Target sequence, a phage tail assembly protein from Aeromonas (possibly one domain of it): MSMKHQLRKPIQAHGEEIELLDMREPTGADIRELGLPYRINPEDSTIIVDARVVAKYISSLGAIPSSSVDQLSGGDFSALSMAVVGFFGNAE

Starting binder, a nanobody of 115 residues: QVQLQESGGGLVQAGGSLRLSCAVSGITVSSAVMYWYRQAPGKQRELVAIIDGDGTTMYADSAKGRFTISRDNTKNTVYLQMDNLKPEDTAVYYCNALGKYRLYWGQGTQVTVSS

This is the structural model for those sequences.
Amino acid sequence: MSMKHQLRKPIQAHGEEIELLDMREPTGADIRELGLPYRINPEDSTIIVDARVVAKYISSLGAIPSSSVDQLSGGDFSALSMAVVGFFGNAE
Amino acid sequence: QVQLQESGGGLVQAGGSLRLSCAVSGITVSSAVMYWYRQAPGKQRELVAIIDGDGTTMYADSAKGRFTISRDNTKNTVYLQMDNLKPEDTAVYYCNALGKYRLYWGQGTQVTVSS
């Protein structure tokens, strides 16, 4: 299962311009290696998205180099962040 | 208190269409990230579609081209239009909201697609 995102601004990856990023679902191995892409604010229980960890997930799940992740527009990065967080929405 | 109530499920023949609704109270859908998930019997719950506060949408590979997520801010309701349904789409569908501090879940609506 994967999530597809049509990029608002194309990026360069693997020597070509891409307009569509396809992210696979994370595994337990991904979580062990990269950590959780969010943390809970202990004062008010709000979810704080960790952009550094999210960037690693985008690179790994989307199979693109970190330099390609750095090219994402803010809007594209934000949309992909929500997809990364969404993969962890299997809470009971 | 946040409440999400899914509706619109049912039995449909393959190739048919359904529109699911998620009525939301306690938070404003335009200021949250809204998700649709589904869970088939014996399988893990999977992410199907996302709409964020800006209206940007994303879809699972299995849904792209067939499903459309949308919202009506005046009714505080999120929709999942499902076209060209297949037996593999048979599942309980859940809406979910990422609000200020946690994920909120609805109770789900059953979609059954017969061959």

The site combined a helical stretch of the target, from A79 to N90, with its N-terminal strand and a second strand around T46. Binder residues V33, Y35, Y37, L47, I50 and M58 lay against the helical stretch. The binder's Y59 and D61 made backbone hydrogen bonds with the N-terminal strand, and its Y101 touched target T46. Numbering runs sequentially along each chain, without an antibody scheme.

All structures and binding effects described here were computed, not measured. Each mutant of the binder was compared with the baseline, the best design up to that point.

The first mutant, Y to N at position 35 with Y to N at position 101, was a poorer predicted binder. Binder Y35 had hydrogen-bonded to the backbone of target M82 and packed against G86, while Y101 had rested on target T46. Asparagine is shorter and may have failed to span either gap, but no reliable pose emerged to check this.

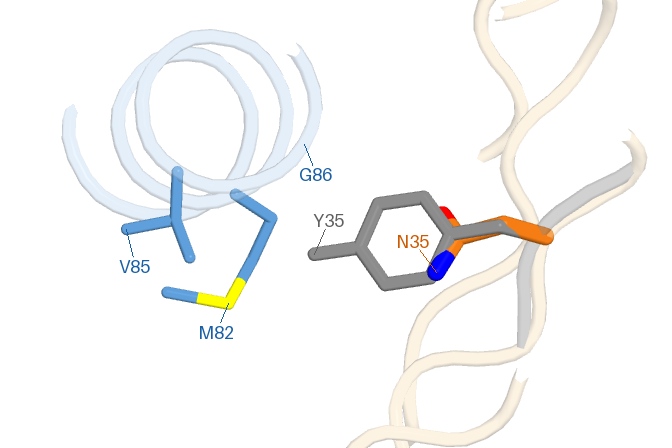
Y to N at position 35, overlaid on the baseline pose near target M82, V85 and G86, with the old side chain gray, the new one orange and target residues blue. In every panel, a dashed line is a polar contact in that particular model; the text follows the consensus of the predictions, so the two can differ.

Combining M to Y at position 58 with Y to E at position 59 made predicted binding much weaker. In CDR2, M58 had fitted against target H5, A79 and A83, and the Y59 backbone had paired with target K4. The mutant could not be placed with confidence, and this pair alone could not show which mutation was responsible.

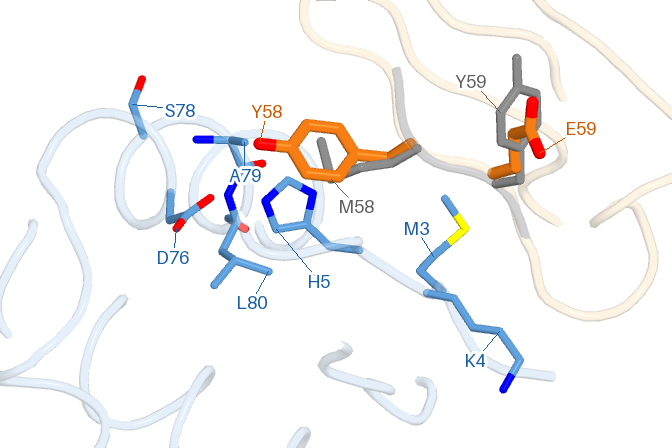
M to Y at position 58 and Y to E at position 59, overlaid near target K4, H5 and A79.

On its own, Y to E at position 59 left the ranking about level. The glutamate lost the backbone bond and only grazed target M3 and K4, but binder D54 gained a salt bridge with target R8, and binder Y101 reached target I47. This tolerance pointed to the tyrosine at 58 as the likelier problem in the preceding pair.

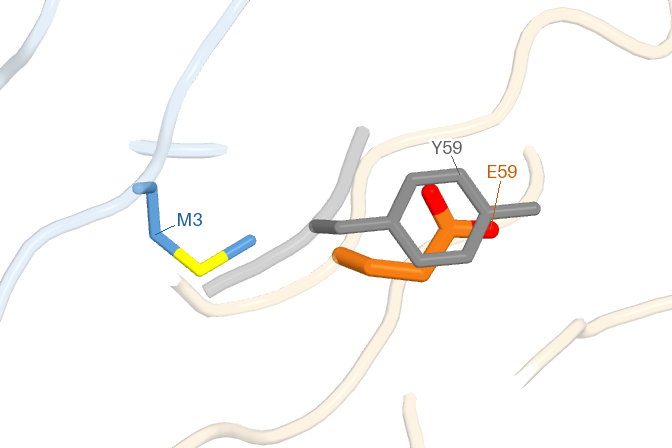
Y to E at position 59, beside target M3.

With Y to F at position 35 and T to I at position 56, the design ranked far lower. Phenylalanine keeps the ring but lacks the hydroxyl that could bond to the target's M82 backbone. Binder T56 had only brushed target H5 and A79, so the missing hydroxyl was a plausible cause, though it was not isolated and the pose was uncertain.

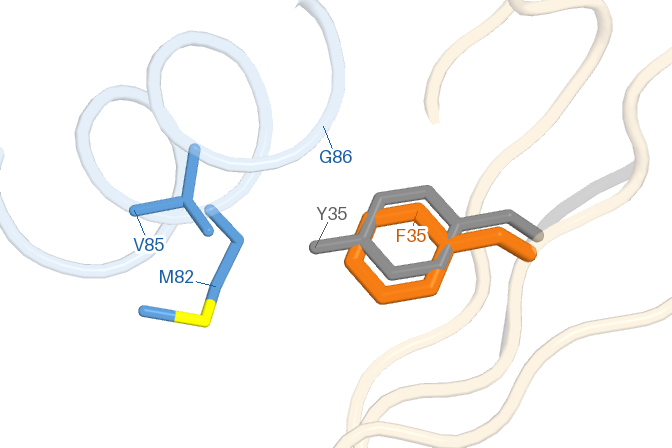
Y to F at position 35, near target M82, V85 and G86.

Y to H at position 35 plus Y to R at position 101 gave a much poorer predicted binder. The tyrosines that had met target M82, G86 and T46 gave way to a smaller ring and a flexible, charged side chain. No dependable pose showed what either did.

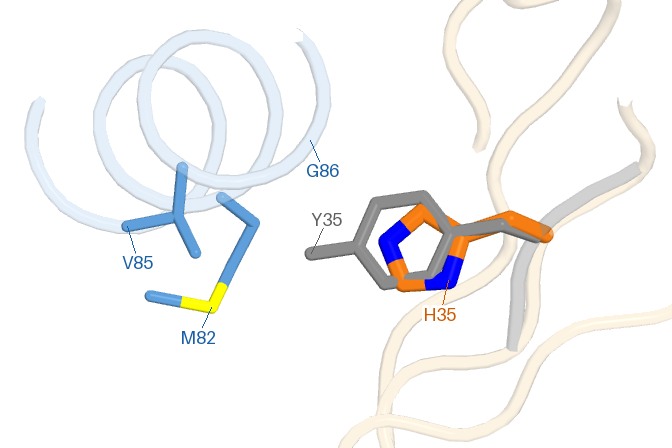
Y to H at position 35, overlaid near target M82, V85 and G86.

V to Y at position 33, together with Y to W at position 101, was expected to hurt greatly. Binder V33 had packed against target M82, and Y101 against target T46. Both replacements were bulkier and might have crowded the interface, but the binder's placement was too uncertain to tell.

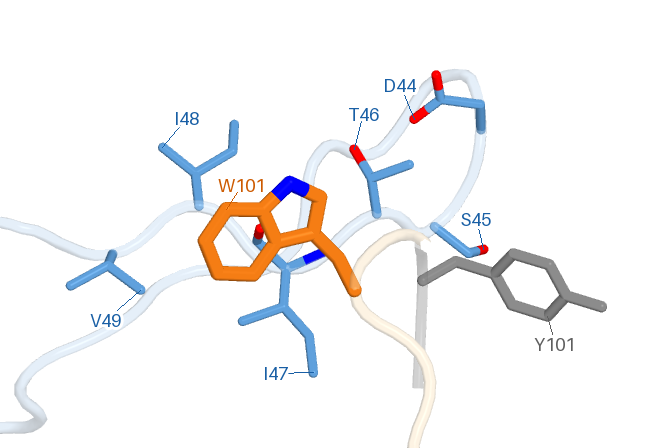
Y to W at position 101, overlaid beside target residues D44 to V49.

After M to K at position 58, predicted binding was far weaker. Lysine resembles methionine in length and flexibility, but it would bring a charge to the largely nonpolar patch of target H5, A79 and A83. The cost of burying that charge may explain why no convincing pose was found.

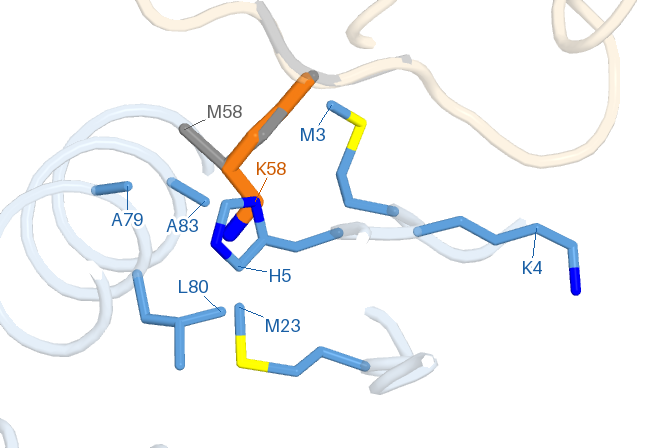
M to K at position 58, overlaid near target H5, A79 and A83.

The mutant with T to L at position 56 and Y to W at position 101 ranked lower. It altered a marginal contact with target H5 and A79 and enlarged the ring beside target T46, leaving no trustworthy pose. Tryptophan at 101 had now appeared in two losing pairs, though never alone.

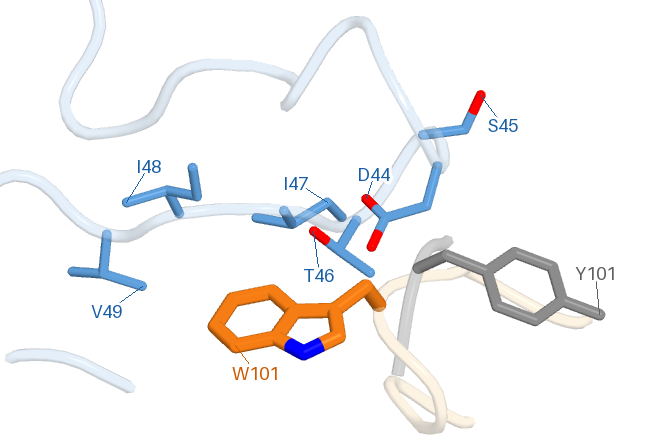
Y to W at position 101, overlaid near target T46 and I47.

M to G at position 58 with Y to S at position 101 made little difference to predicted binding. The binder, however, sat differently: G58 lay loosely near target I40, S45 and I47, and S101 near target G28 and R32. The tie therefore did not show that the original pose could do without its methionine.

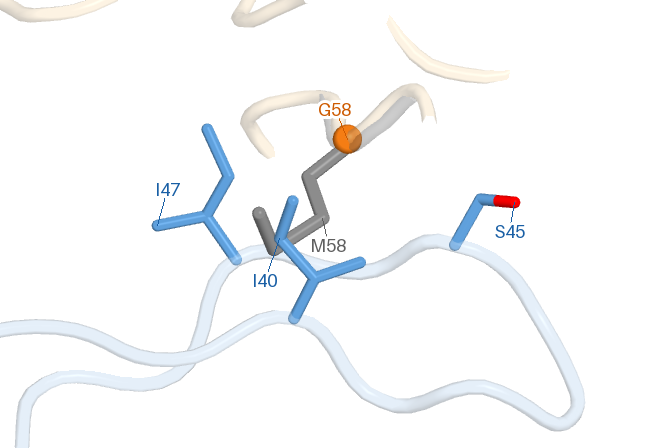
M to G at position 58, with the old binder laid onto the new pose, near target I40, S45 and I47.

Y to H at position 35, now alone, ranked far lower. Histidine can donate a hydrogen bond, but probably could not reach the backbone of target M82 while covering G86, and the pose was unreliable. Together with the asparagine and phenylalanine mutants, this suggested that tyrosine's length and hydroxyl both mattered.

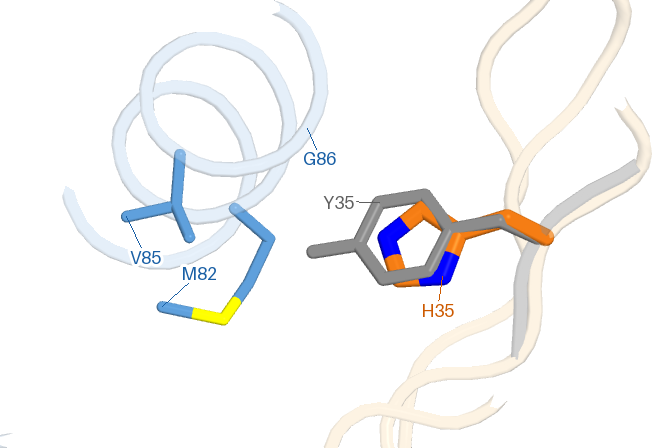
Y to H at position 35, overlaid near target M82, V85 and G86.

Y to V at position 59 and R to K at position 102 were expected neither to help nor to hurt. Like glutamate, valine lost the backbone bond to target K4 and stayed only lightly in contact. At 102, a glancing touch on target I47 became one on target S45.

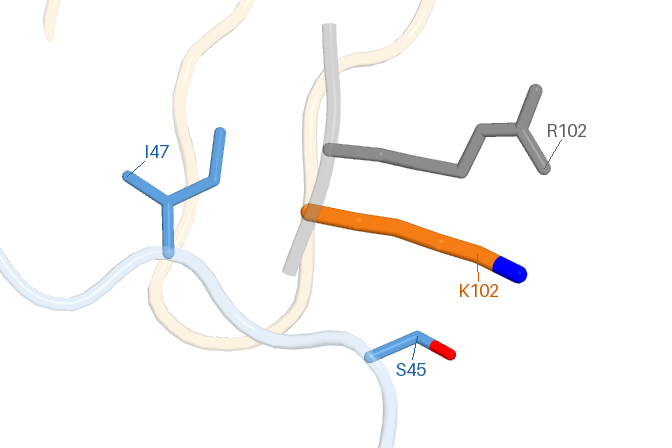
R to K at position 102, near target S45 and I47.

Predicted binding was weaker with I to L at position 50 and R to I at position 102. Binder I50 had packed against target M3 and A83, whereas R102 had hardly met the target. Leucine's different branching may have spoiled the fit, but without a credible pose or separate mutants the cause stayed open.

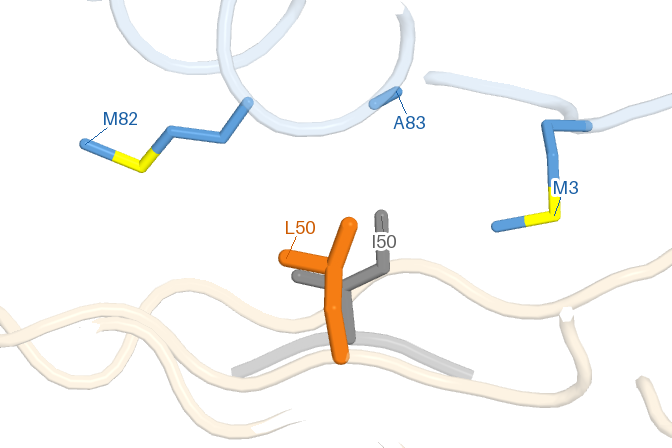
I to L at position 50, near target M3, M82 and A83.

Y to W at position 59 with L to F at position 98 produced a better predicted binder. W59 kept the backbone bond to target K4 and added packing against K4 and L20. In CDR3, L98 had only skimmed target I47 and V85, whereas F98 packed against I47 and M82. Binder Y35 also gained packing with target M82, M58 with target K4, and D54 formed a salt bridge with target R8. The larger rings plausibly covered more nonpolar surface, though their shares could not be separated. This mutant became the baseline.

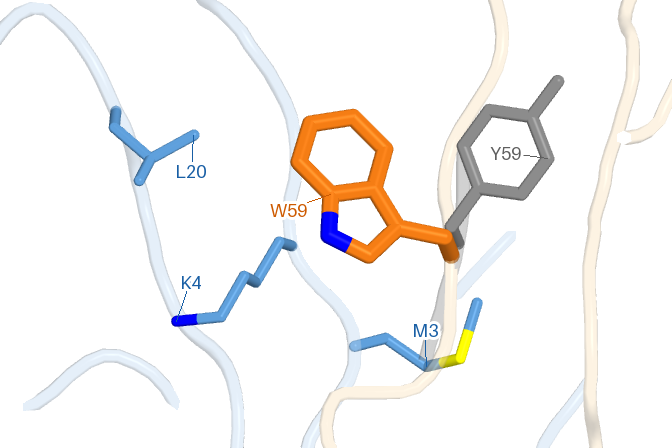
Y to W at position 59, near target M3, K4 and L20.

M to N at position 58 and R to S at position 102 made the design a far poorer predicted binder. In the new baseline, M58 lay against target K4, H5 and A79, while R102 packed against target T46 and hydrogen-bonded to the D44 backbone. Shorter polar side chains could have forfeited either set of contacts, and no clear pose remained.

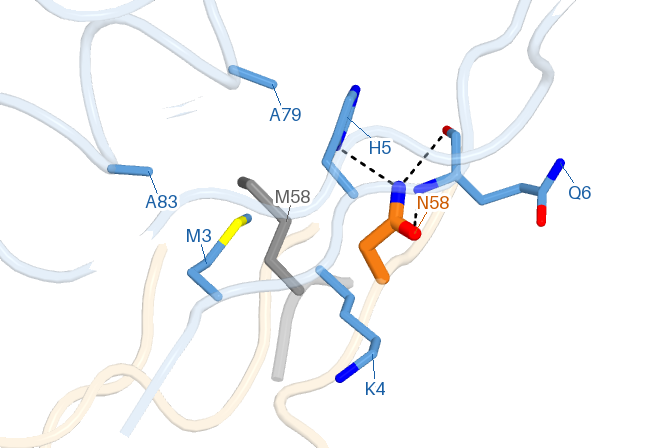
M to N at position 58, overlaid near target K4, H5 and A79.

The ranking held roughly steady with D to T at position 54 and W to Q at position 59. The salt bridge to target R8 became a hydrogen bond, and Q59 kept the backbone bond to target K4 without the packing on K4 and L20. Binder M58 shifted from target K4 to A83. That so little changed hinted that F98 had mattered more than W59 in the earlier gain.

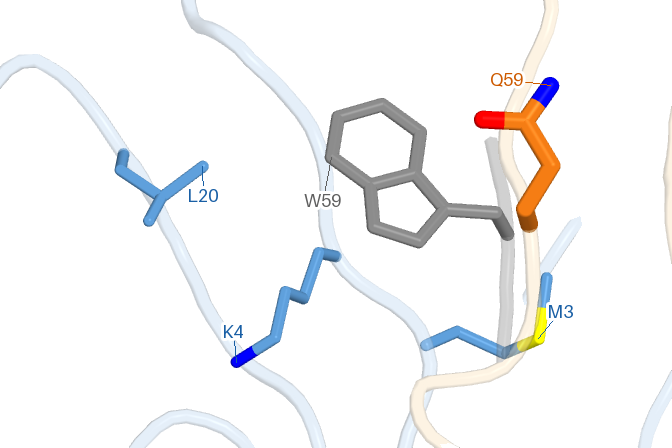
W to Q at position 59, near target M3, K4 and L20.

Y to F at position 101 left predicted binding essentially unchanged. Like the baseline's tyrosine, F101 packed against target T46 and shared a backbone hydrogen bond with target I47, so the hydroxyl seemed dispensable. Binder L47 lost packing with target F87, and M58 with target K4, at no evident cost.

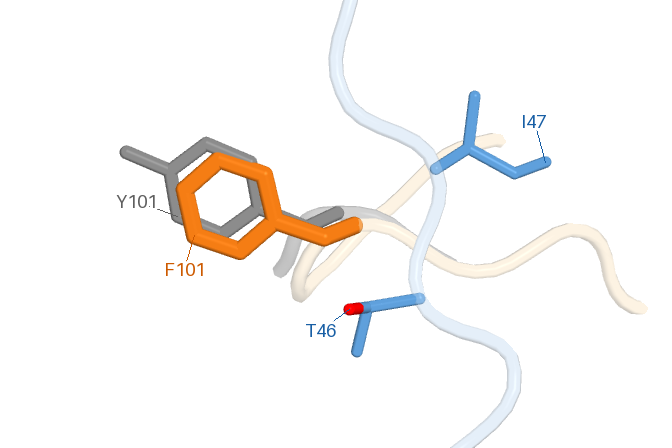
Y to F at position 101, beside target T46 and I47.

Y to Q at position 101 ranked higher and was carried forward into the baseline. Glutamine preserved the packing with target T46 and the backbone bond to I47, while binder D61 lost packing with target S2. Evidently no ring was needed, but the contacts did not explain the gain.

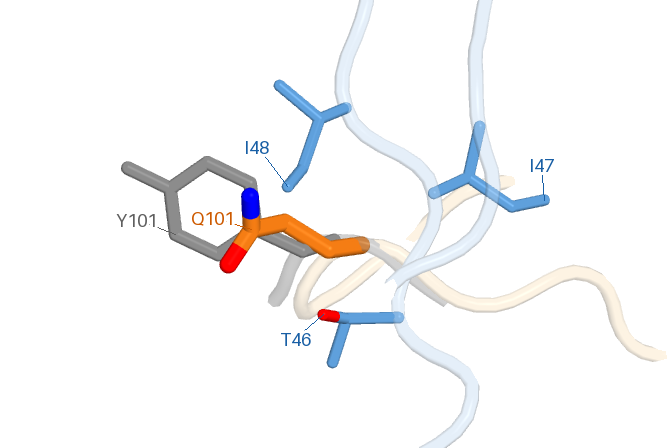
Y to Q at position 101, beside target T46, I47 and I48.

D to T at position 52 with K to N at position 100 made predicted binding stronger, and both were kept. Binder D52 had grazed target R8 and A79, T52 had no lasting contact, and position 100 stayed at the fringe of target T46. Farther away, binder D61 exchanged its packing and salt bridge with target K4 for packing and added hydrogen bonds with target S2. The benefit may have been indirect and could not be assigned to either mutation.

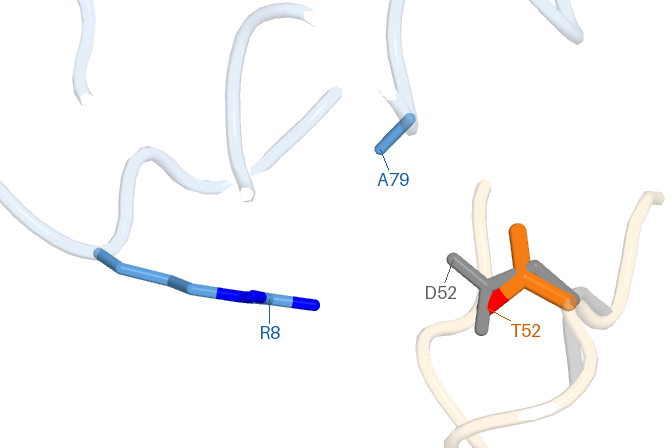
D to T at position 52, near target R8 and A79.

The best design thus carried T52, W59, F98, N100 and Q101. It was a far better predicted binder than the start, and its interface was modelled with confidence.

Final sequence: QVQLQESGGGLVQAGGSLRLSCAVSGITVSSAVMYWYRQAPGKQRELVAIITGDGTTMWADSAKGRFTISRDNTKNTVYLQMDNLKPEDTAVYYCNAFGNQRLYWGQGTQVTVSS

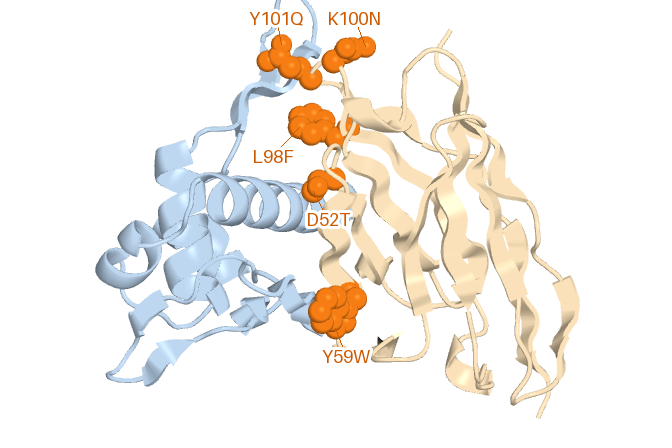
The final complex, with the target pale blue, the binder pale orange and the side chains that differ from the start shown as orange spheres.

Against the target's helix, the predictions favored tyrosine at binder position 35, reaching the M82 backbone, and flexible, uncharged methionine at 58, lying over target H5 and A79. Binder V33, Y37, L47 and I50 completed this largely nonpolar face, although Y37 and L47 were never varied. The best design also set phenylalanine at 98 against target I47, V49 and M82.

Along the target's strands, the favored design made backbone hydrogen bonds from binder positions 59, 61 and 101 to target K4, S2 and I47, respectively. Position 59 tolerated varied side chains, position 101 did best with glutamine, and either aspartate or threonine at 54 could engage target R8. The predictions argued most clearly against histidine at 35 and lysine at 58. On the less certain evidence of paired mutations, they also disfavored asparagine or phenylalanine at 35, tyrosine or asparagine at 58, and tryptophan at 101.